# Designing a nanobody against a response regulator

The target is a response regulator from an Acidobacteriaceae bacterium: MKVLVADDDRDQLSLRCMLLGRSGFETLPAGTAAFALDLAAAHRPSCAVLDLRFPTRERGLQLIRDLKALDPALRIVVLTGADAHRLAQAPEKTLIDAIITKGSPSSALIEKLRAFASQPGCDG

The starting nanobody, numbered sequentially along its chain: QVQLVESGGGLVQAGGSLRLSCAASGRLTIHDVIGWFRQAPGKEREFVAAIMMLGNLTYYADSVKGRFTISRDNAKNTVYLQMNSLKPEDTAVYYCAAVDITKYTRGNSEKYEYWGQGTQVTVSS

Computed backbone of the complex, before any changes:
């Protein structure tokens, strides 16, 4: 399963890609929103793992809108700080398939992605 | 701090091949994207190919796809551009460039932070 990984922190980006790679996922790393969209268009990943601040919350929400416009079947997992409540009030909440609070065990992300991979629509 | 030096340019007949090298004097990391650009006289610099160290992904301009191959040798800290089936319109100065993945957008030369001095490729008809 191909997973788009978007984070403007290069250390977090590489660590997350290595974690997911060891768990059997093919990762598509993007450090900018523009490149994330290019990767989504060219490779059609099944899931995306996005840092909400990319680099700002507003820019992260715009990327979510743009990715879903590009591919409505793309499953979007958002990584956020302790402010999941604020995200629940955003209109983009309806575009998000899962929210994982930063600081959660690494297994939480892996288990969520494995659950999406076991569903028929995630092969997209 | 990365210094890039291109080599391998020269004069070649149409249909021929050349291999360009981009040797880095500083450390390339998994966060680097290395790109090749070219500029013909009187024209704007154009994207040719790029290789992302993280994920080992490669990208090509449509005009060179299928003819050019970008690759790397981490032991030599060098990126290569193999150019096959060369045409007169491939004549240009070829530059290699580097950018951190957190600034990278495909094809955008303005995002690249480090540039080589260029190597001339001339394809005669």
């Amino acid at each position: 399963m191909k997973v788009l990984v978007a984070d403007d922190d290069r250390d977090q980006l590489s660590l997350r890609c290595m974690l997911l790679g060891r768990s059997g996922f093919e990762t598509l790393p993007a450090g900018t929103a523009a490149f994330a969209l290019d990767l989504a268009a060219a490779h059609r990943p099944s899931c995306a793992v996005l840092d909400l601040r990319f680099p700002t919350r507003e820019r992260g929400l715009q990327l979510i809108r743009d990715l879903k416009a590009l591919d409505p079947a793309l499953r979007i997992v958002v990584l956020t700080g302790a402010d999941a409540h604020r995200l629940a009030q955003a209109p983009e909440k309806t575009l998000i398939d899962a929210i994982i609070t930063k600081g959660s065990p690494s297994s939480a992300l892996i288990e969520k992605l494995r659950a999406f991979a076991s569903q028929p629509g995630c092969d997209g | 701090q990365v210094q890039l030096v291109e080599s391998g340019g020269g004069l070649v007949q149409a249909g021929g091949s050349l291999r360009l090298s981009c040797a880095a004097s500083g450390r390339l990391t998994i966060h680097d994207v290395i790109g090749w650009f070219r500029q013909a006289p009187g024209k704007e610099r154009e994207f040719v190919a790029a290789i992302m160290m993280l994920g080992n992904l490669t990208y090509y301009a449509d005009s060179v796809k299928g003819r050019f191959t970008i690759s790397r040798d981490n032991a030599k800290n060098t990126v290569y551009l193999q150019m096959n089936s060369l045409k007169p319109e491939d004549t240009a100065v070829y530059y290699c460039a580097a950018v951190d993945i957190t600034k990278y957008t495909r094809g955008n030369s303005e995002k690249y932070e480090y540039w080589g001095q260029g190597t001339q490729v001339t394809v005669s008809s």

All structures and changes in binding described here are predictions, not measurements.

## The binder's three loops

What happens with L54I and R106G, when the binder's L54 in CDR2 touches target L13, S14, C17 and P29, and its R106 in CDR3 touches target F35 and D38? The design ranks worse than the start. I54 loses L13, while G106 gives up D38 and only grazes F35. Either loss could be responsible.

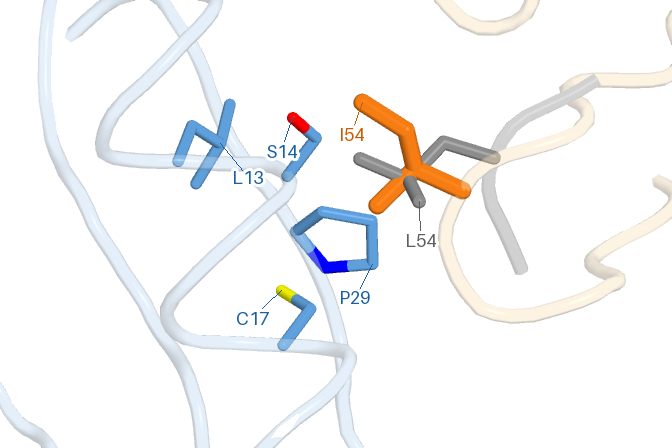
L54I beside target L13, S14, C17 and P29, with the old side chain gray, the new one orange and target residues blue. These views use one predicted model apiece and draw its polar contacts as dashes; some don't hold up in repeat predictions, and the text doesn't count them.

How do H31R and Y104V fare? In CDR1, H31 hydrogen-bonds to target S14 and the backbone of R10, while Y104 in CDR3 rests against target F35 and bonds to T32 through its backbone. The pair is predicted to be strongly deleterious, and the binder cannot be placed reliably. Arginine might be repelled by target R10, or valine might fall short of F35.

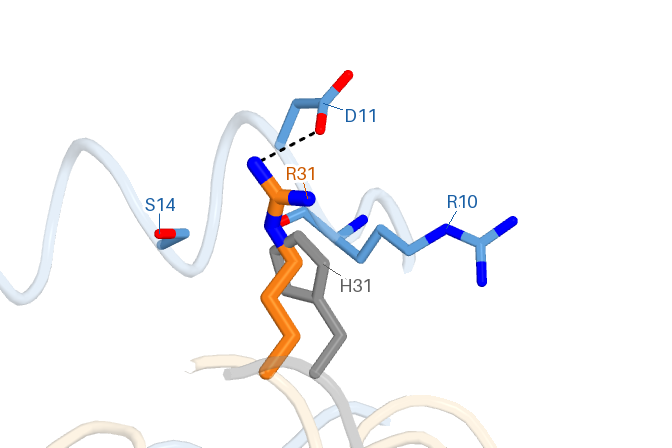
H31R near target R10, D11 and S14.

Suppose L54I, at the contact with target L13, S14, C17 and P29, comes instead with K103R, where the binder's lysine just brushes target T32? This design ranks far worse. I54 again loses L13, and R103 still only skims T32. The steeper drop hints at a cost from arginine, though the contacts do not explain it.

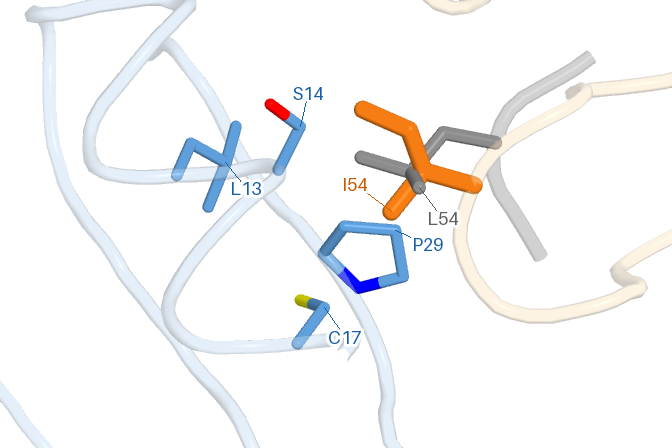
L54I with target L13, S14, C17 and P29.

## CDR3 and its surroundings

What follows from I101R and T102S, given that the binder's I101 lies against target L13 and P29, and its T102 against target D8 and R10? A much weaker binder is expected, with no dependable binding position. A charge facing the nonpolar L13 and P29 is a plausible cause, although serine also removes a methyl group.

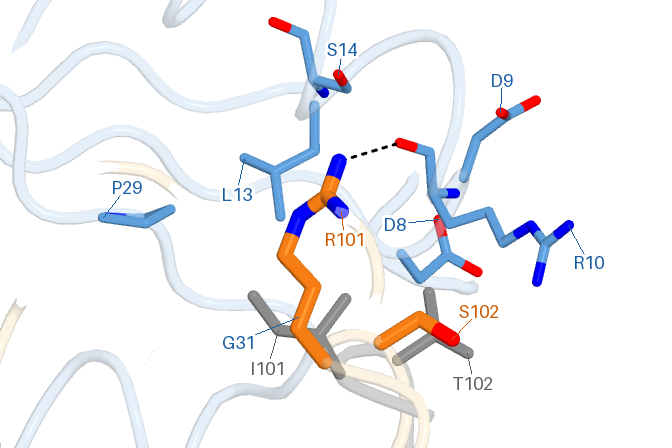
I101R and T102S among target D8, R10, L13 and P29.

What does T105D do to a binder position that touches target T32 and A34? The edit is predicted to be deleterious. The aspartate sits close to target D38, and the two negative charges probably repel.

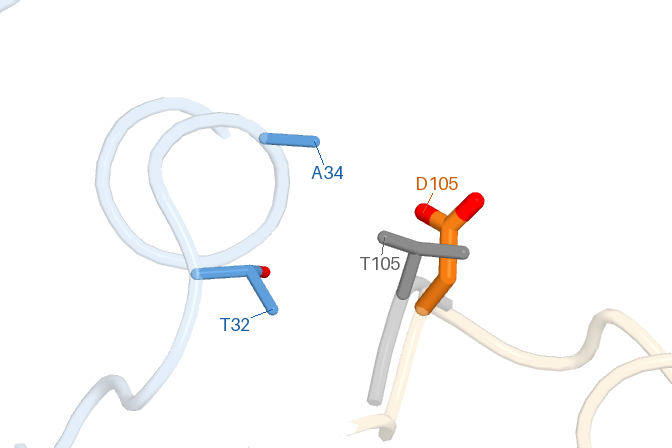
T105D beside target T32 and A34.

And Y59A with T102V, where Y59 in CDR2 meets target F35 and L39, and binder T102 meets target D8 and R10? The design ranks better and becomes the running best, carrying both edits forward. A59 has no lasting contact, while V102 keeps D8 and R10 and adds target G31. Trading a hydroxyl for a methyl may improve the fit, but neither edit can take the credit alone.

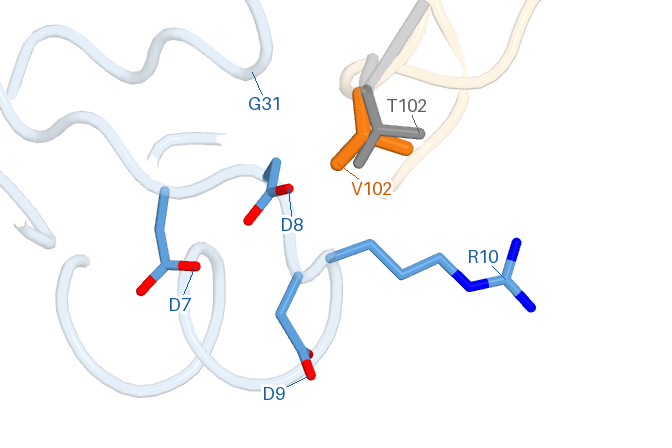
T102V near target D8, R10 and G31.

## The target's strand and the patch around F35

How does CDR2 respond to L54V and G55N, with L54 touching target L13, S14, C17 and P29, and G55 hardly reaching target T27 and P29? The result is expected to be a stronger binder, and both edits join the running best. V54 keeps only S14 and C17, but N55 hydrogen-bonds to both the side chain and backbone of T27, on a target strand.

Elsewhere, binder I30, V102 and T105 gain target M18, L13 and F35, respectively, while binder M52 loses F35 and Y104 loses its bond to target T32. The new hydrogen bonds may outweigh those losses.

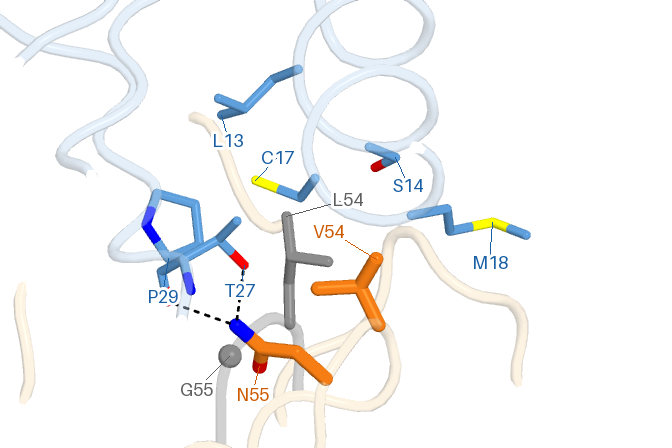
L54V and G55N with target S14, C17, T27 and P29.

What about R106P, now that the binder's arginine makes only glancing contact with target F35? This edit is predicted to be beneficial and enters the running best. Proline settles against F35. Its nonpolar ring likely suits the aromatic surface and may also stiffen CDR3.

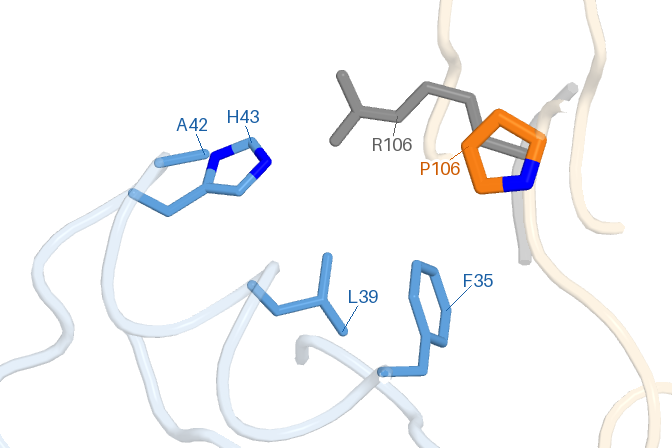
R106P near target F35, L39, A42 and H43.

What if N55G and V102T restore two starting residues, where binder N55 bonds to target T27 and binder V102 touches target D8, R10 and L13? The design ranks far worse than the running best. G55 loses the hydrogen bonds, and T102 retains only R10. Binder L57 also leaves target L28, though I30 gains a backbone bond to target S14. CDR2 seems to lose its hold on the strand.

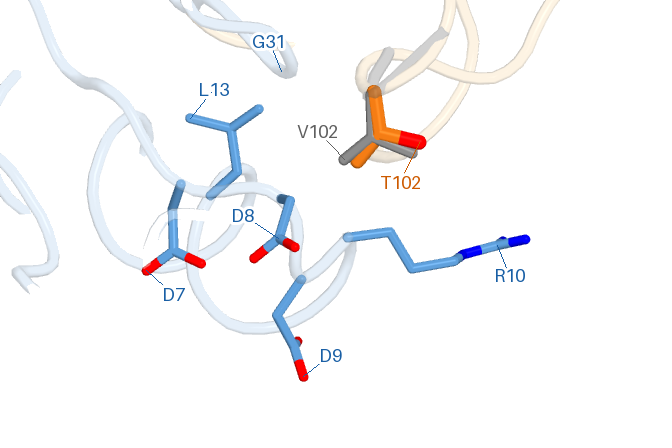
V102T among target D8, R10 and L13.

How does V102T, at the same contact with target D8, R10 and L13, fare alongside N108D, at a CDR3 position with no stable contact? The pair is predicted to be neutral, and the running best stays. T102 again keeps only R10, D108 finds no partner, and binder T105 loses target F35. Unless D108 compensates, this points to N55G as the main cause of the previous drop.

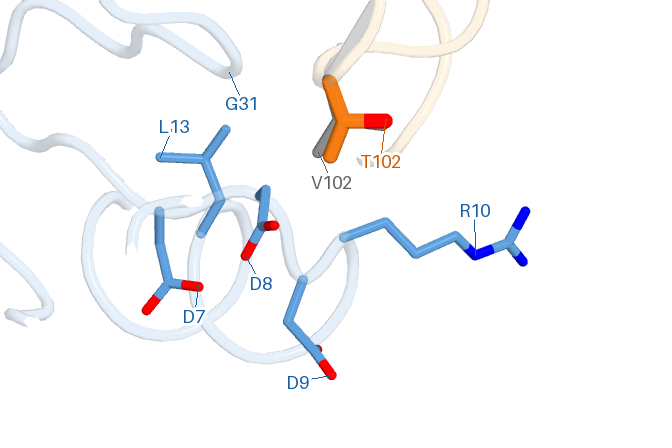
V102T beside target D8, R10 and L13.

What comes of N55Y, which replaces the binder asparagine bonded to target T27? The design is expected to be a far weaker binder. Tyrosine leans against target C17 and P29 without bonding to T27. Binder M52, Y104 and P106 gain contacts, but I30 loses target M18 and H31 loses target D11. Added bulk apparently cannot replace the hydrogen bonds of a small amide.

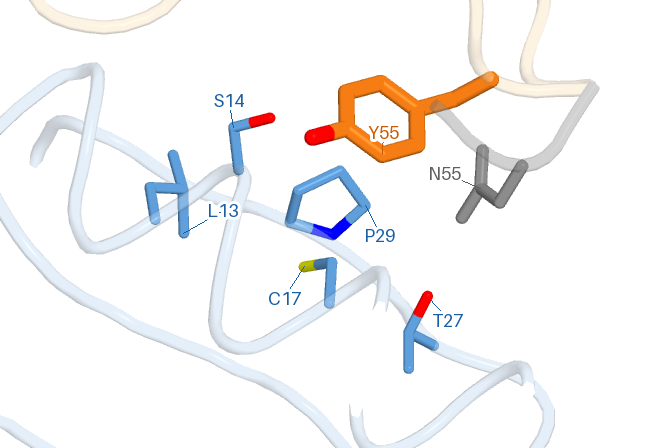
N55Y with target C17, T27 and P29.

## Side chains facing the target's helices

Where do L57I and V102Y lead, when binder L57 touches target L28 and binder V102 sits against target D8, R10 and L13? The design ranks far worse, and its placement is uncertain. Tyrosine may be too large for the site, although the altered branching at position 57 could also matter.

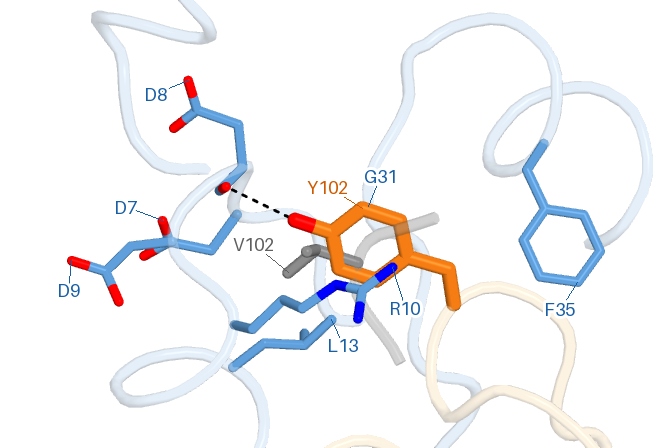
V102Y among target D8, R10, L13 and F35.

What is the effect of H31G with T105Y, where binder H31 hydrogen-bonds to target R10, D11 and S14, and binder T105 touches target F35? The design ranks about the same and is not carried forward. G31 keeps only a backbone bond to R10, while Y105 touches target A34, F35 and D38 and hydrogen-bonds to D38. Binder T29 gains a hydrogen bond to R10, D32 a salt bridge to it, and M52 a contact with F35. These gains may offset the missing histidine.

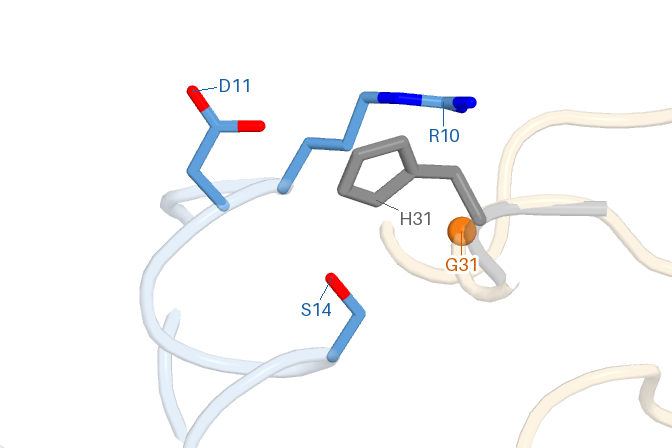
H31G near target R10, D11 and S14.

How does V54W play out, with the binder's valine now touching target S14, C17 and M18? The prediction is that it is strongly deleterious. Tryptophan keeps S14 and C17 but trades M18 for target P29. Despite gains around target T32, A34 and F35, binder I30 loses S14 and M18, and H31 loses its bond to target D11. The large ring probably nudges CDR1 away from this helix.

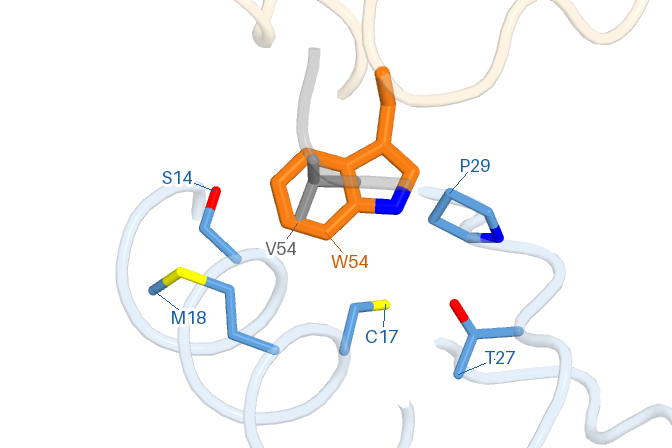
V54W beside target S14, C17, M18 and P29.

And I101V with V102W, where binder I101 meets target L13 and P29, and binder V102 meets target D8, R10 and L13? A far weaker binder is expected, and no trustworthy arrangement emerges. As with tyrosine, crowding at position 102 is plausible, but shortening I101 may contribute.

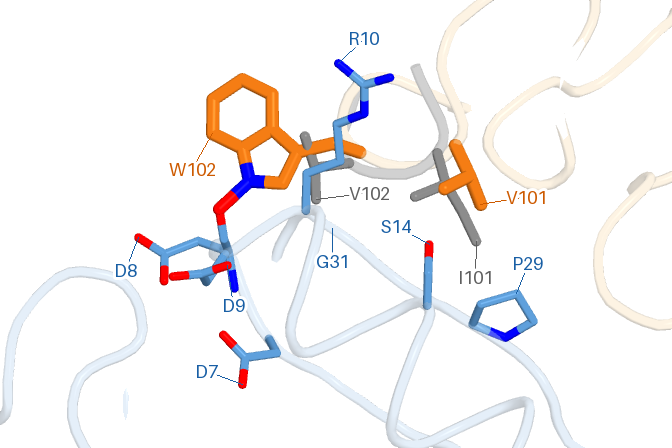
I101V and V102W among target D8, R10 and P29.

What does Y104M change, given that the binder's tyrosine rests against target F35? The design ranks worse. Methionine still touches F35, and binder M52 regains it, but T105 loses it and V54 loses target M18. An aromatic ring likely partners F35 better than a flexible chain does.

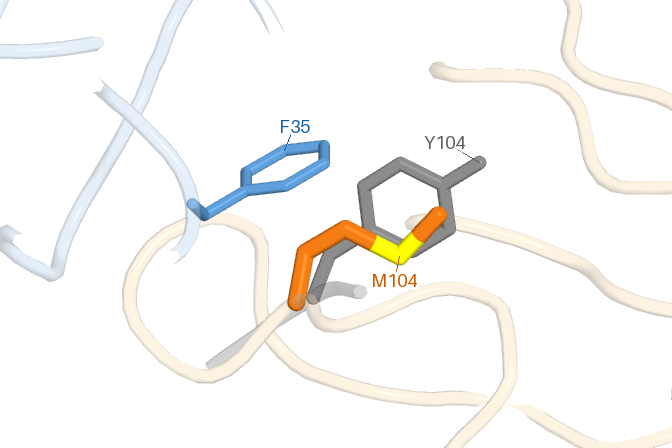
Y104M next to target F35.

## What the target wants from a binder

The best design carries L54V, G55N, Y59A, T102V and R106P. It ranks far better than the start, and its interface is predicted with confidence.

Its sequence is: QVQLVESGGGLVQAGGSLRLSCAASGRLTIHDVIGWFRQAPGKEREFVAAIMMVNNLTAYADSVKGRFTISRDNAKNTVYLQMNSLKPEDTAVYYCAAVDIVKYTPGNSEKYEYWGQGTQVTVSS

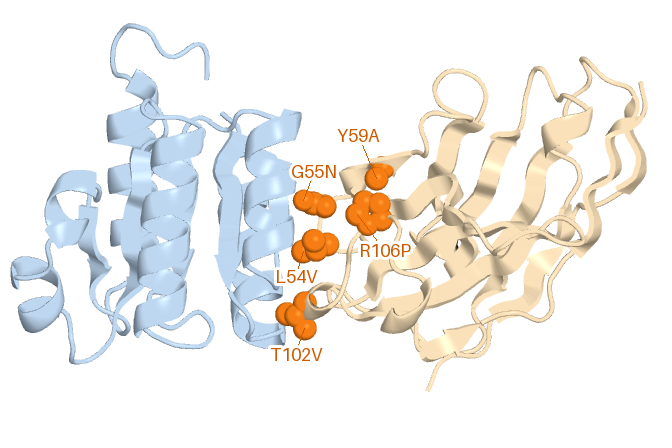
The final complex, with the target pale blue, the binder pale orange and side chains that differ from the start as orange spheres.

The predictions favor asparagine at binder position 55, hydrogen-bonding to target T27, with binder M52 and L57 covering neighboring target P29 and L28. Along the target helix from R10 to M18, they favor compact side chains: V54, I101 and valine or perhaps threonine at 102. Binder I30 adds nonpolar contact there, D100 forms a salt bridge with R10, and H31 supplies hydrogen bonds that may be replaceable. Target F35 is best met by an aromatic residue at binder position 104 and proline at 106.

The predictions argue against bulky rings at binder positions 54 and 55 and a negative charge at 105, near target D38. Large aromatics at 102 and arginine at 31, 101 or 103 also look unfavorable, though each appears only alongside another edit.